# Antibody Fv substitutions against Cmr5

The target was the bacterial CRISPR type III-B/RAMP module-associated protein Cmr5.

Target sequence: MDAPTFENLDLACARVGKTIAERPSKELENLITSALTVLEEQGIYALFLFLKTRGGSGEGEKVTKKIYKFLQQTPQQAPLLPDNADVFTSLQRMAKDLDKLLLARDLVRQTLVYARYHARVPQNSEVRT

Starting Fv, numbered sequentially along each chain: VH: QVQLVQSGAELKKPGSSVKVSCKASGYTDTYSWINWVKQAPGQGLEWIGRINYNIGNTHYNQDFKDKATLTVDKSTNTAYMELSSLRSEDTAVYYCARDSVVDGEDWGQGTLVTVSS VL: DIQMTQSPSTLSASVGDRVTITCKASENIGSSLSWYQQKPGKAPKLLIYGANDLQTGVPSRFSGSGSGTDFTLTISSLQPDDFATYYCGQDYTQPWTFGQGTKVEVK

Structure prediction before any mutation:
């Protein structure tokens, strides 16, 4: 009865969150904090709109691209956004399935939480007590 | 640590077909698309399409829709590209490239397909 | 389809030179721009993604800048290993498209 190795979605969120914050900064931390608020209050479609409208340095577009790519590949056996026609079109198709919508929201929220932690300036871990 | 190893060079006659393989060594990549890219002799890069490694769905460049067919065999961790109705302009090096949100981007070594009349 | 136009097509340079290559997209692609290095007989190697993010293992003398339609790859001090052909590529809208390439050769 041994199923394939259990897919650890929390670990997947942690790994993607780290890549979103590969170049940590206060600007990125603030963007992610705002993005989490938008996700919480308005949902995943609004989140992508919010990130798209954050021009300038391109951080919103980079975060968008990482999240979209993550949802195109996760979960392994049933990716939430398996096409690439346009992110908003893909989101609209996914939104027809409430379970998928809720899972996508949870995955994105958790990924952004991890990304926010990584957006801080790294601290020397050997100093911990 | 994933390497993509492609099948060897092919010499083909016009009108025939060829199937190029792209095998991931190391381990199963569960978070990636496999892209295929053409580079004709002395030319730049042209995207053919991509396939989701896990579920096998495909996206094609319209210019290659009737030329290339992309498949995967998950049991052997191998992606395939079949080129049909070969013509001299299909002579090129063909690359596979893995695109993963976590592991970045890796390229195979390329497969030369030569179509001679 | 989004057209990617590189300048120059060929560039002669000496070791130690600052090298700048430009890439222009026919429409706004945000920061969805990658830079690749290719040597004869080898696969392309990703250098820069997201317009300005350095791929792991790529020397810090490589940098990227730009957004929207105009992008630049800079090599701050050219090394012997850097003589190669460079391509920009966009993955904003399918089909993914590449510039025609810039050959950096010994002066």
């Amino acid at each position: 009865m041994d199923a394939p190795t259990f897919e650890n979605l929390d670990l997947a969120c942690a790994r993607v969150g780290k890549t979103i914050a590969e170049r940590p900064s206060k600007e990125l931390e603030n963007l992610i904090t705002s993005a989490l608020t938008v996700l919480e209050e308005q949902g995943i479609y609004a989140l992508f709109l919010f990130l798209k409208t954050r021009g300038g340095s391109g951080e919103g577009e980079k975060v968008t691209k990482k999240i979209y790519k993550f949802l195109q590949q996760t979960p392994q056996q049933a990716p939430l956004l398996p096409d690439n026609a346009d992110v908003f079109t893909s989101l609209q198709r996914m939104a027809k399935d409430l379970d998928k919508l809720l899972l996508a929201r949870d995955l994105v929220r958790q990924t952004l939480v991890y990304a926010r932690y990584h957006a801080r300036v790294p601290q020397n871990s050997e100093v911990r007590t | 640590q994933v390497q993509l190893v492609q099948s060897g060079a092919e010499l083909k006659k016009p009108g025939s077909s060829v199937k190029v393989s792209c095998k991931a060594s190391g381990y199963t990549d569960t978070y990636s698309w496999i892209n295929w890219v053409k580079q004709a002799p002395g030319q730049g890069l042209e995207w053919i399409g991509r396939i989701n490694y896990n579920i096998g769905n495909t996206h094609y460049n319209q210019d290659f829709k009737d030329k290339a067919t992309l498949t995967v065999d998950k049991s052997t961790n191998t992606a395939y590209m079949e080129l049909s109705s070969l013509r001299s302009e299909d002579t090129a090096v063909y690359y596979c490239a893995r695109d993963s949100v976590v592991d970045g981007e890796d390229w195979g070594q390329g497969t030369l397909v030569t179509v001679s009349s | 389809d989004i057209q990617m136009t590189q300048s120059p097509s060929t560039l002669s340079a000496s070791v130690g030179d600052r090298v700048t290559i430009t890439c222009k997209a026919s429409e706004n692609i945000g920061s969805s721009l990658s830079w690749y290095q290719q040597k004869p007989g080898k696969a392309p190697k990703l250098l820069i993604y997201g317009a300005n993010d350095l791929q792991t293992g790529v020397p810090s003398r490589f940098s990227g800048s730009g957004s929207g339609t105009d992008f630049t790859l800079t090599i701050s001090s050219l090394q012997p290993d850097d003589f190669a052909t460079y391509y920009c590529g966009q993955d904003y809208t399918q089909p993914w498209t590449f510039g025609q390439g810039t050959k950096v050769e010994v002066k």

All structures and binding outcomes were computed predictions, not measurements.

## Step 1: heavy-chain Y to V at position 31 and D to N at position 99

Heavy-chain Y31 (CDR-H1) packed against target Q73 and Q76, while D99 (CDR-H3) made a salt bridge with target K69 and a backbone hydrogen bond to Q73. Engineered into the starting design, the substitutions greatly loosened predicted binding. No reliable pose emerged; losing the ring, the charge or both may have been responsible.

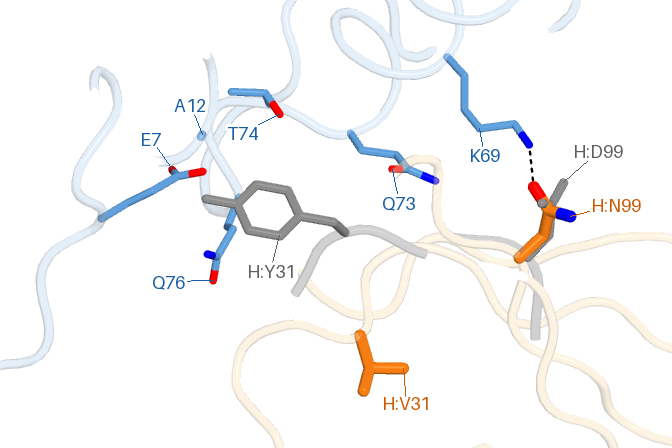
Heavy-chain Y to V at position 31 and D to N at position 99 near target K69, Q73 and Q76, with old side chains gray, new ones orange and target residues blue. Only one of the repeated predictions is pictured each time, with dashes for its possible hydrogen bonds; the description keeps to bonds found in a majority of the models.

## Step 2: light-chain S to T at position 31 and D to P at position 53

Light-chain S31 (CDR-L1) hydrogen-bonded through its backbone to target E61, and D53 (CDR-L2) formed salt bridges with target R23 and K62. The variant was predicted to be much less able to bind. Its placement was uncertain. Proline removes the charge and constrains the backbone, though threonine may also have contributed.

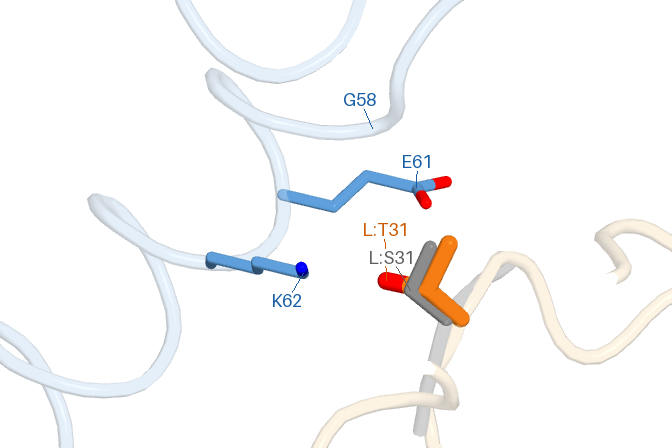
Light-chain S to T at position 31, overlaid on the earlier pose near target E61 and K62.

## Step 3: heavy-chain Y to H at position 31; light-chain D to E at position 53

Heavy-chain Y31 lay against target Q73 and Q76, and light-chain D53 paired with target R23 and K62. The substitutions seemed to diminish predicted affinity sharply. Without a dependable pose, the smaller ring and the longer acid both remained suspects.

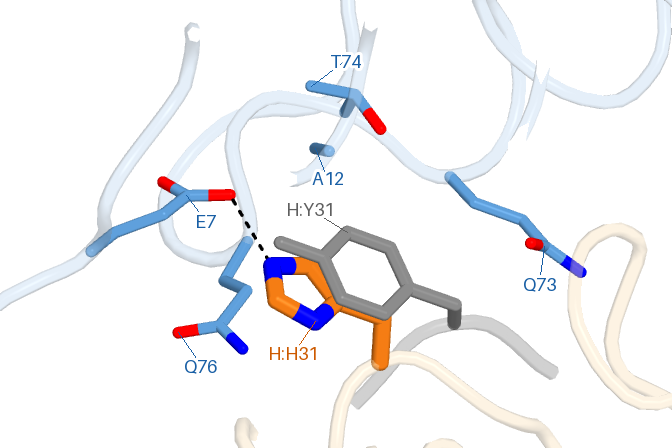
Heavy-chain Y to H at position 31 near target Q73 and Q76.

## Step 4: light-chain G to Y at position 30 and S to L at position 32

In CDR-L1, light-chain G30 only grazed target E61, and S32 grazed target K65. Swapping in both residues made a stronger predicted binder, which became the current lead. Y30 packed against E61 and L32 against K65, although light-chain S31 lost its backbone bond to E61. The larger side chains probably buried the hydrocarbon stems of those charged residues.

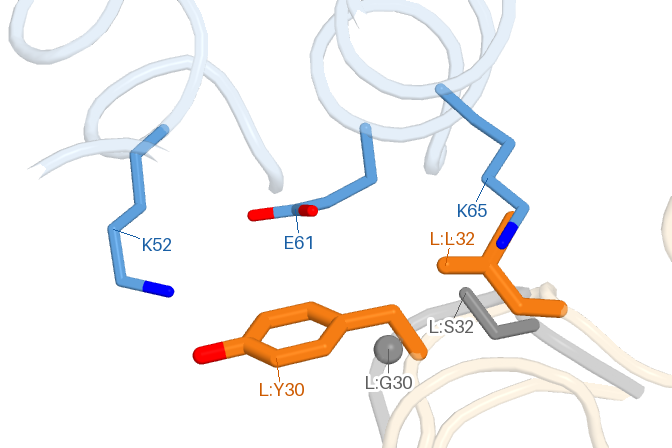
Light-chain G to Y at position 30 and S to L at position 32 near target K52, E61 and K65.

## Step 5: light-chain D to S at position 53

Light-chain D53 bridged target R23 and K62. With this substitution alone, predicted binding worsened, and the current lead stayed. Serine hardly reached either partner. Light-chain Y30 gained a hydrogen bond to target K52, while heavy-chain H59 lost one to the backbone of target N84. The basic pair probably favored an acid, though step 3 left glutamate's suitability in doubt.

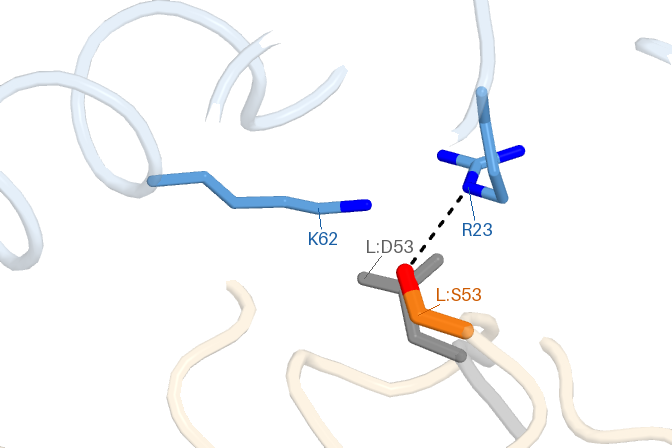
Light-chain D to S at position 53 near target R23 and K62.

## Step 6: light-chain Y to L at position 49, L to I at position 54 and D to H at position 91

Light-chain Y49 (framework) hydrogen-bonded to target E22, and L54 (CDR-L2) had no consistent contact. D91 (CDR-L3) held target K65 by a salt bridge, packing and a backbone hydrogen bond. Built into the current lead, the trio greatly loosened predicted binding. The complex could not be modelled reliably; losing the acid beside K65 was one plausible cause.

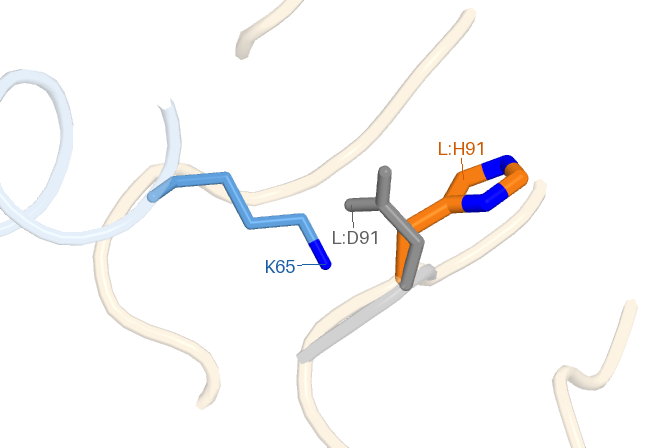
Light-chain D to H at position 91, overlaid on the earlier pose near target K65.

## Step 7: heavy-chain V to Y at position 101; light-chain S to D at position 31

Heavy-chain V101 (CDR-H3) nestled against target V16, K66 and K69, with a backbone bond to K66. Light-chain S31 lay against target K62. The variant was expected to be far less able to bind. No trustworthy pose resulted. Tyrosine may have been too bulky, or aspartate repelled by nearby target E61.

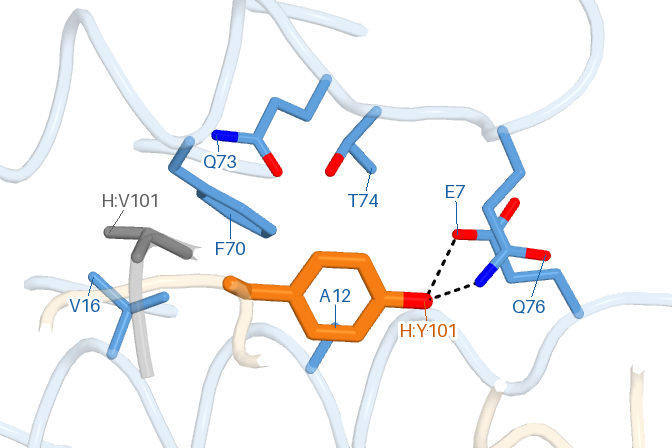
Heavy-chain V to Y at position 101 near target V16, F70 and Q73.

## Step 8: heavy-chain N to L at position 57; light-chain Y to F at position 30 and L to F at position 54

Heavy-chain N57 (CDR-H2) hydrogen-bonded to the backbone of target P82. Light-chain Y30 packed against target E61, and L54 had no regular partner. The substitutions seemed to leave predicted affinity about intact and were not kept. Heavy-chain L57 packed against P82, light-chain F30 still covered E61, and F54 brushed target R23. The ring at 30 apparently sufficed without its hydroxyl.

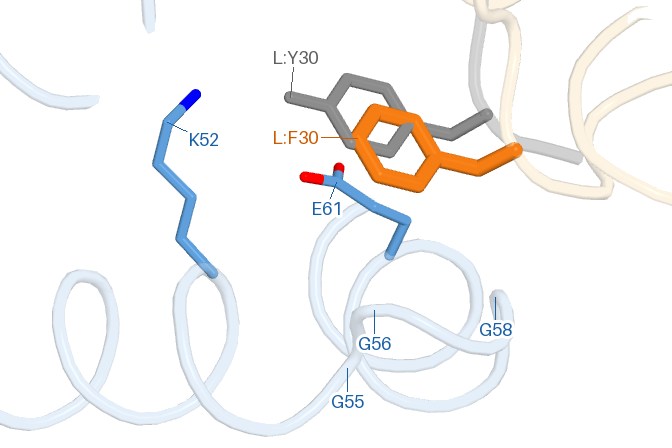
Light-chain Y to F at position 30 near target K52, G58 and E61.

## Step 9: heavy-chain I to Y at position 55; light-chain L to G at position 32

Heavy-chain I55 (CDR-H2) rested on target P79 and P82, and light-chain L32 on target K65. Swapping in the pair left a much weaker predicted binder. No pose was convincing. Glycine removed the side chain covering K65, and tyrosine may have crowded the prolines.

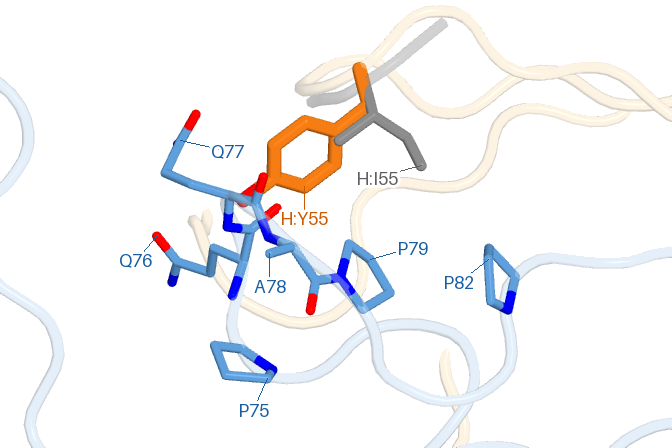
Heavy-chain I to Y at position 55, overlaid on the earlier pose near target P79 and P82.

## Step 10: light-chain Y to N at position 49

Light-chain Y49 hydrogen-bonded to target E22. After this substitution, predicted binding roughly held, and the current lead was unchanged. Asparagine made no lasting contact, and heavy-chain V101 lost its backbone bond to target K66. Both bonds appeared dispensable.

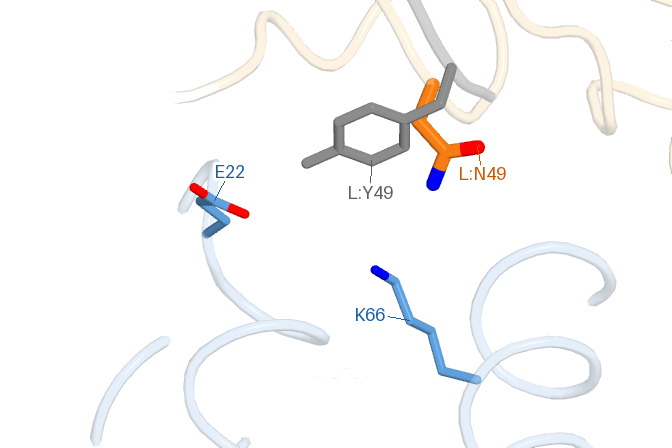
Light-chain Y to N at position 49 near target E22 and K66.

## Step 11: heavy-chain S to Y at position 100 and V to L at position 101; light-chain D to E at position 91

In CDR-H3, heavy-chain S100 skimmed target K69 and Q73, while V101 contacted target V16, K66 and K69. Light-chain D91 gripped target K65. Engineered into the current lead, the substitutions loosened predicted binding and were dropped. Heavy-chain Y100 added no contact, and L101 packed against target V16, F70 and Q73. Light-chain E91 kept the salt bridge but lost the packing and backbone bond. The longer side chains may have fitted less snugly.

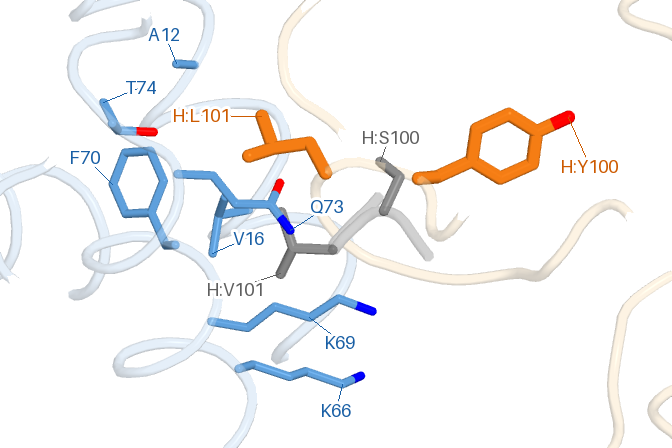
Heavy-chain S to Y at position 100 and V to L at position 101 near target V16, K69, F70 and Q73.

## Step 12: heavy-chain W to F at position 33

Heavy-chain W33 (CDR-H1) hydrogen-bonded to the backbone of target Q72. The variant was predicted to be far better able to bind and became the current lead. F33 packed against target Q72 and Q73, and heavy-chain N52 took over the bond to Q72. Heavy-chain D99 gained packing against target K69, V101's backbone bond moved from target K66 to Q73, and H59 lost its bond to target N84. The smaller ring probably let the loops settle closer to this helix.

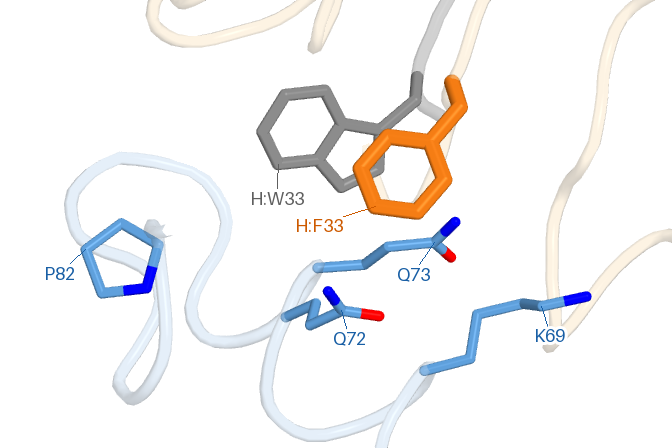
Heavy-chain W to F at position 33 near target Q72 and Q73.

## Step 13: heavy-chain V to L at position 102; light-chain P to S at position 95 and W to I at position 96

Heavy-chain V102 (CDR-H3) packed against target R15; light-chain P95 and W96 (CDR-L3) had no stable target contact. The substitutions seemed to enhance predicted affinity and joined the current lead. L102 added a backbone bond to R15, while S95 and I96 still lacked partners. Heavy-chain Y31 reached target E7, light-chain Q94 engaged target Q72 and N84, and light-chain N52 lost its backbone bond to target R23. CDR-L3 may have shifted, but no single substitution could be credited.

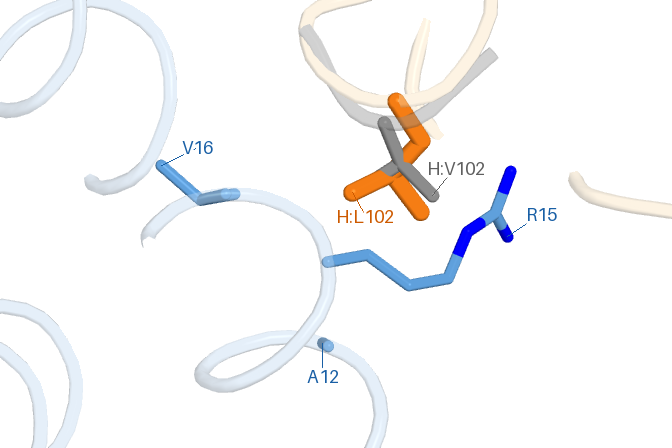
Heavy-chain V to L at position 102 near target A12, R15 and V16.

## Step 14: heavy-chain N to P at position 54 and D to K at position 99; light-chain Y to R at position 30

Heavy-chain N54 (CDR-H2) hydrogen-bonded to the backbone of target Q76, and D99 engaged target K69 and Q73. Light-chain Y30 covered target K52, G58 and E61. Swapping in all three gave a far weaker predicted binder. Its pose was unresolved. Charge repulsion at K69 was plausible, as was harm from the proline or the lost ring.

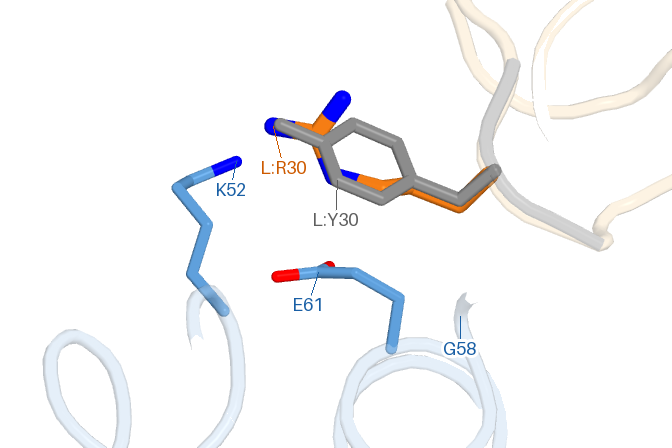
Light-chain Y to R at position 30, overlaid on the earlier pose near target K52, G58 and E61.

## Step 15: heavy-chain Y to F at position 31 and F to E at position 33; light-chain Q to G at position 94

Heavy-chain Y31 hydrogen-bonded to target E7 and packed against E7, A12, Q73 and Q76; F33 lay on target Q72 and Q73. Light-chain Q94 (CDR-L3) contacted target Q72 and N84. With these substitutions, predicted binding worsened, and the current lead stood. F31 kept most packing but lost the hydrogen bond, E33 only brushed Q73 and N84, and G94 made no steady contact. Light-chain D91 regained its salt bridge with target K65, but lost contacts around Q72 probably outweighed it.

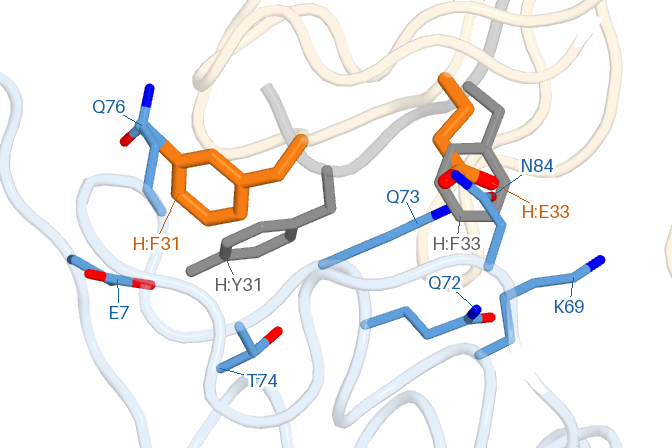
Heavy-chain Y to F at position 31 and F to E at position 33 near target E7, Q72 and Q73.

## Step 16: heavy-chain Y to G at position 27 and Y to F at position 31

In CDR-H1, heavy-chain Y27 had no persistent contact, whereas Y31 touched target E7, A12, Q73 and Q76. Introduced into the current lead, the pair roughly preserved predicted binding but was not adopted. Neither new residue held a target contact. New packing by heavy-chain S32 against target Q73 and L102 against target A12 may have compensated.

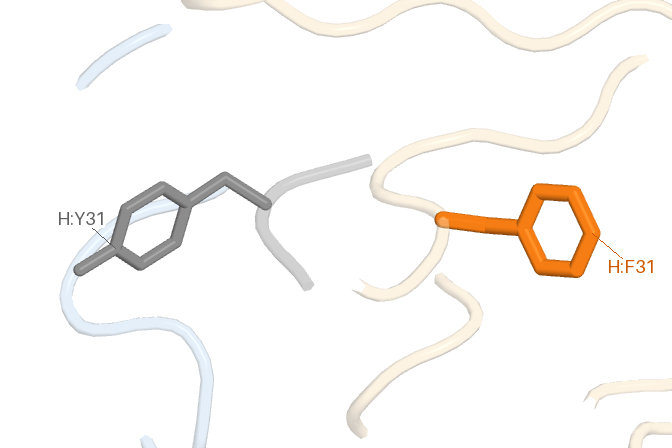
Heavy-chain Y to F at position 31, with the old binder overlaid on the new pose and no target residue near enough to draw.

## Step 17: heavy-chain F to W at position 33; light-chain Y to G at position 30 and L to D at position 32

Heavy-chain F33 packed against target Q72 and Q73. Light-chain Y30 covered target K52, G58 and E61, and L32 covered target E61, K62 and K65. The variant was expected to be much less able to bind and was discarded. W33 hydrogen-bonded to Q72 and packed against Q72, D83 and N84, G30 hardly touched E61, and D32 formed a salt bridge with K65. That bridge apparently could not offset the lost packing.

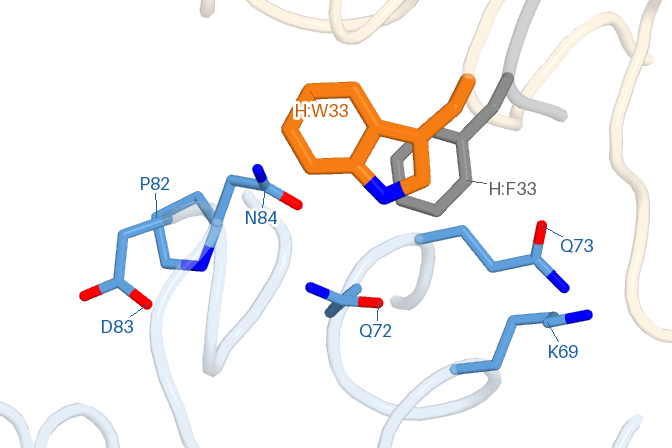
Heavy-chain F to W at position 33 near target Q72, D83 and N84.

## Final design

The best design came from step 13 and was predicted to bind far better than the start, with a confidently modelled interface. It carried the substitutions from steps 4, 12 and 13.

Final sequence: VH: QVQLVQSGAELKKPGSSVKVSCKASGYTDTYSFINWVKQAPGQGLEWIGRINYNIGNTHYNQDFKDKATLTVDKSTNTAYMELSSLRSEDTAVYYCARDSVLDGEDWGQGTLVTVSS VL: DIQMTQSPSTLSASVGDRVTITCKASENIYSLLSWYQQKPGKAPKLLIYGANDLQTGVPSRFSGSGSGTDFTLTISSLQPDDFATYYCGQDYTQSITFGQGTKVEVK

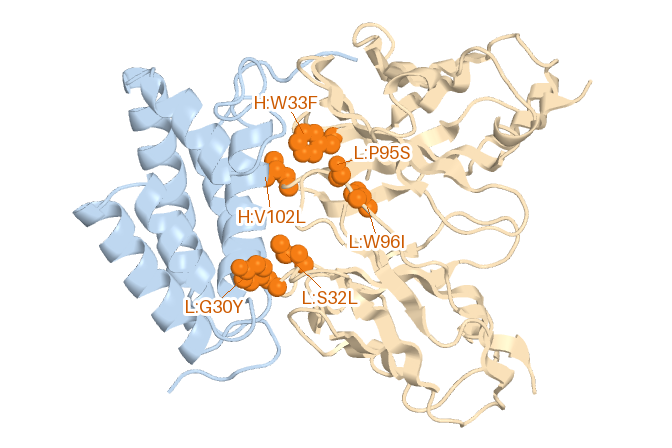
The final complex, with the target pale blue, the binder pale orange and side chains differing from the start as orange spheres.

## What the predictions favored

The clearest preferences, each tested alone, were phenylalanine over tryptophan at heavy-chain 33, against target Q72 and Q73, and aspartate over serine at light-chain 53, beside target R23 and K62.

Evidence from combined substitutions favored aspartates at heavy-chain 99 and light-chain 91, facing target K69 and K65. It also supported an aromatic ring at light-chain 30 and leucine at 32 over the target's E61 to K65 stretch. On the heavy chain, it favored isoleucine at 55 against target P79, compact valine at 101 against V16 and F70, and leucine at 102 against R15. Light-chain 49 tolerated asparagine, and heavy-chain 31 tolerated phenylalanine in one setting.

The predictions argued against removing or lengthening those acids, enlarging heavy-chain 55 or 101, putting proline at contacting loop positions, or stripping the packing from CDR-L1, although most of those substitutions were never tested separately.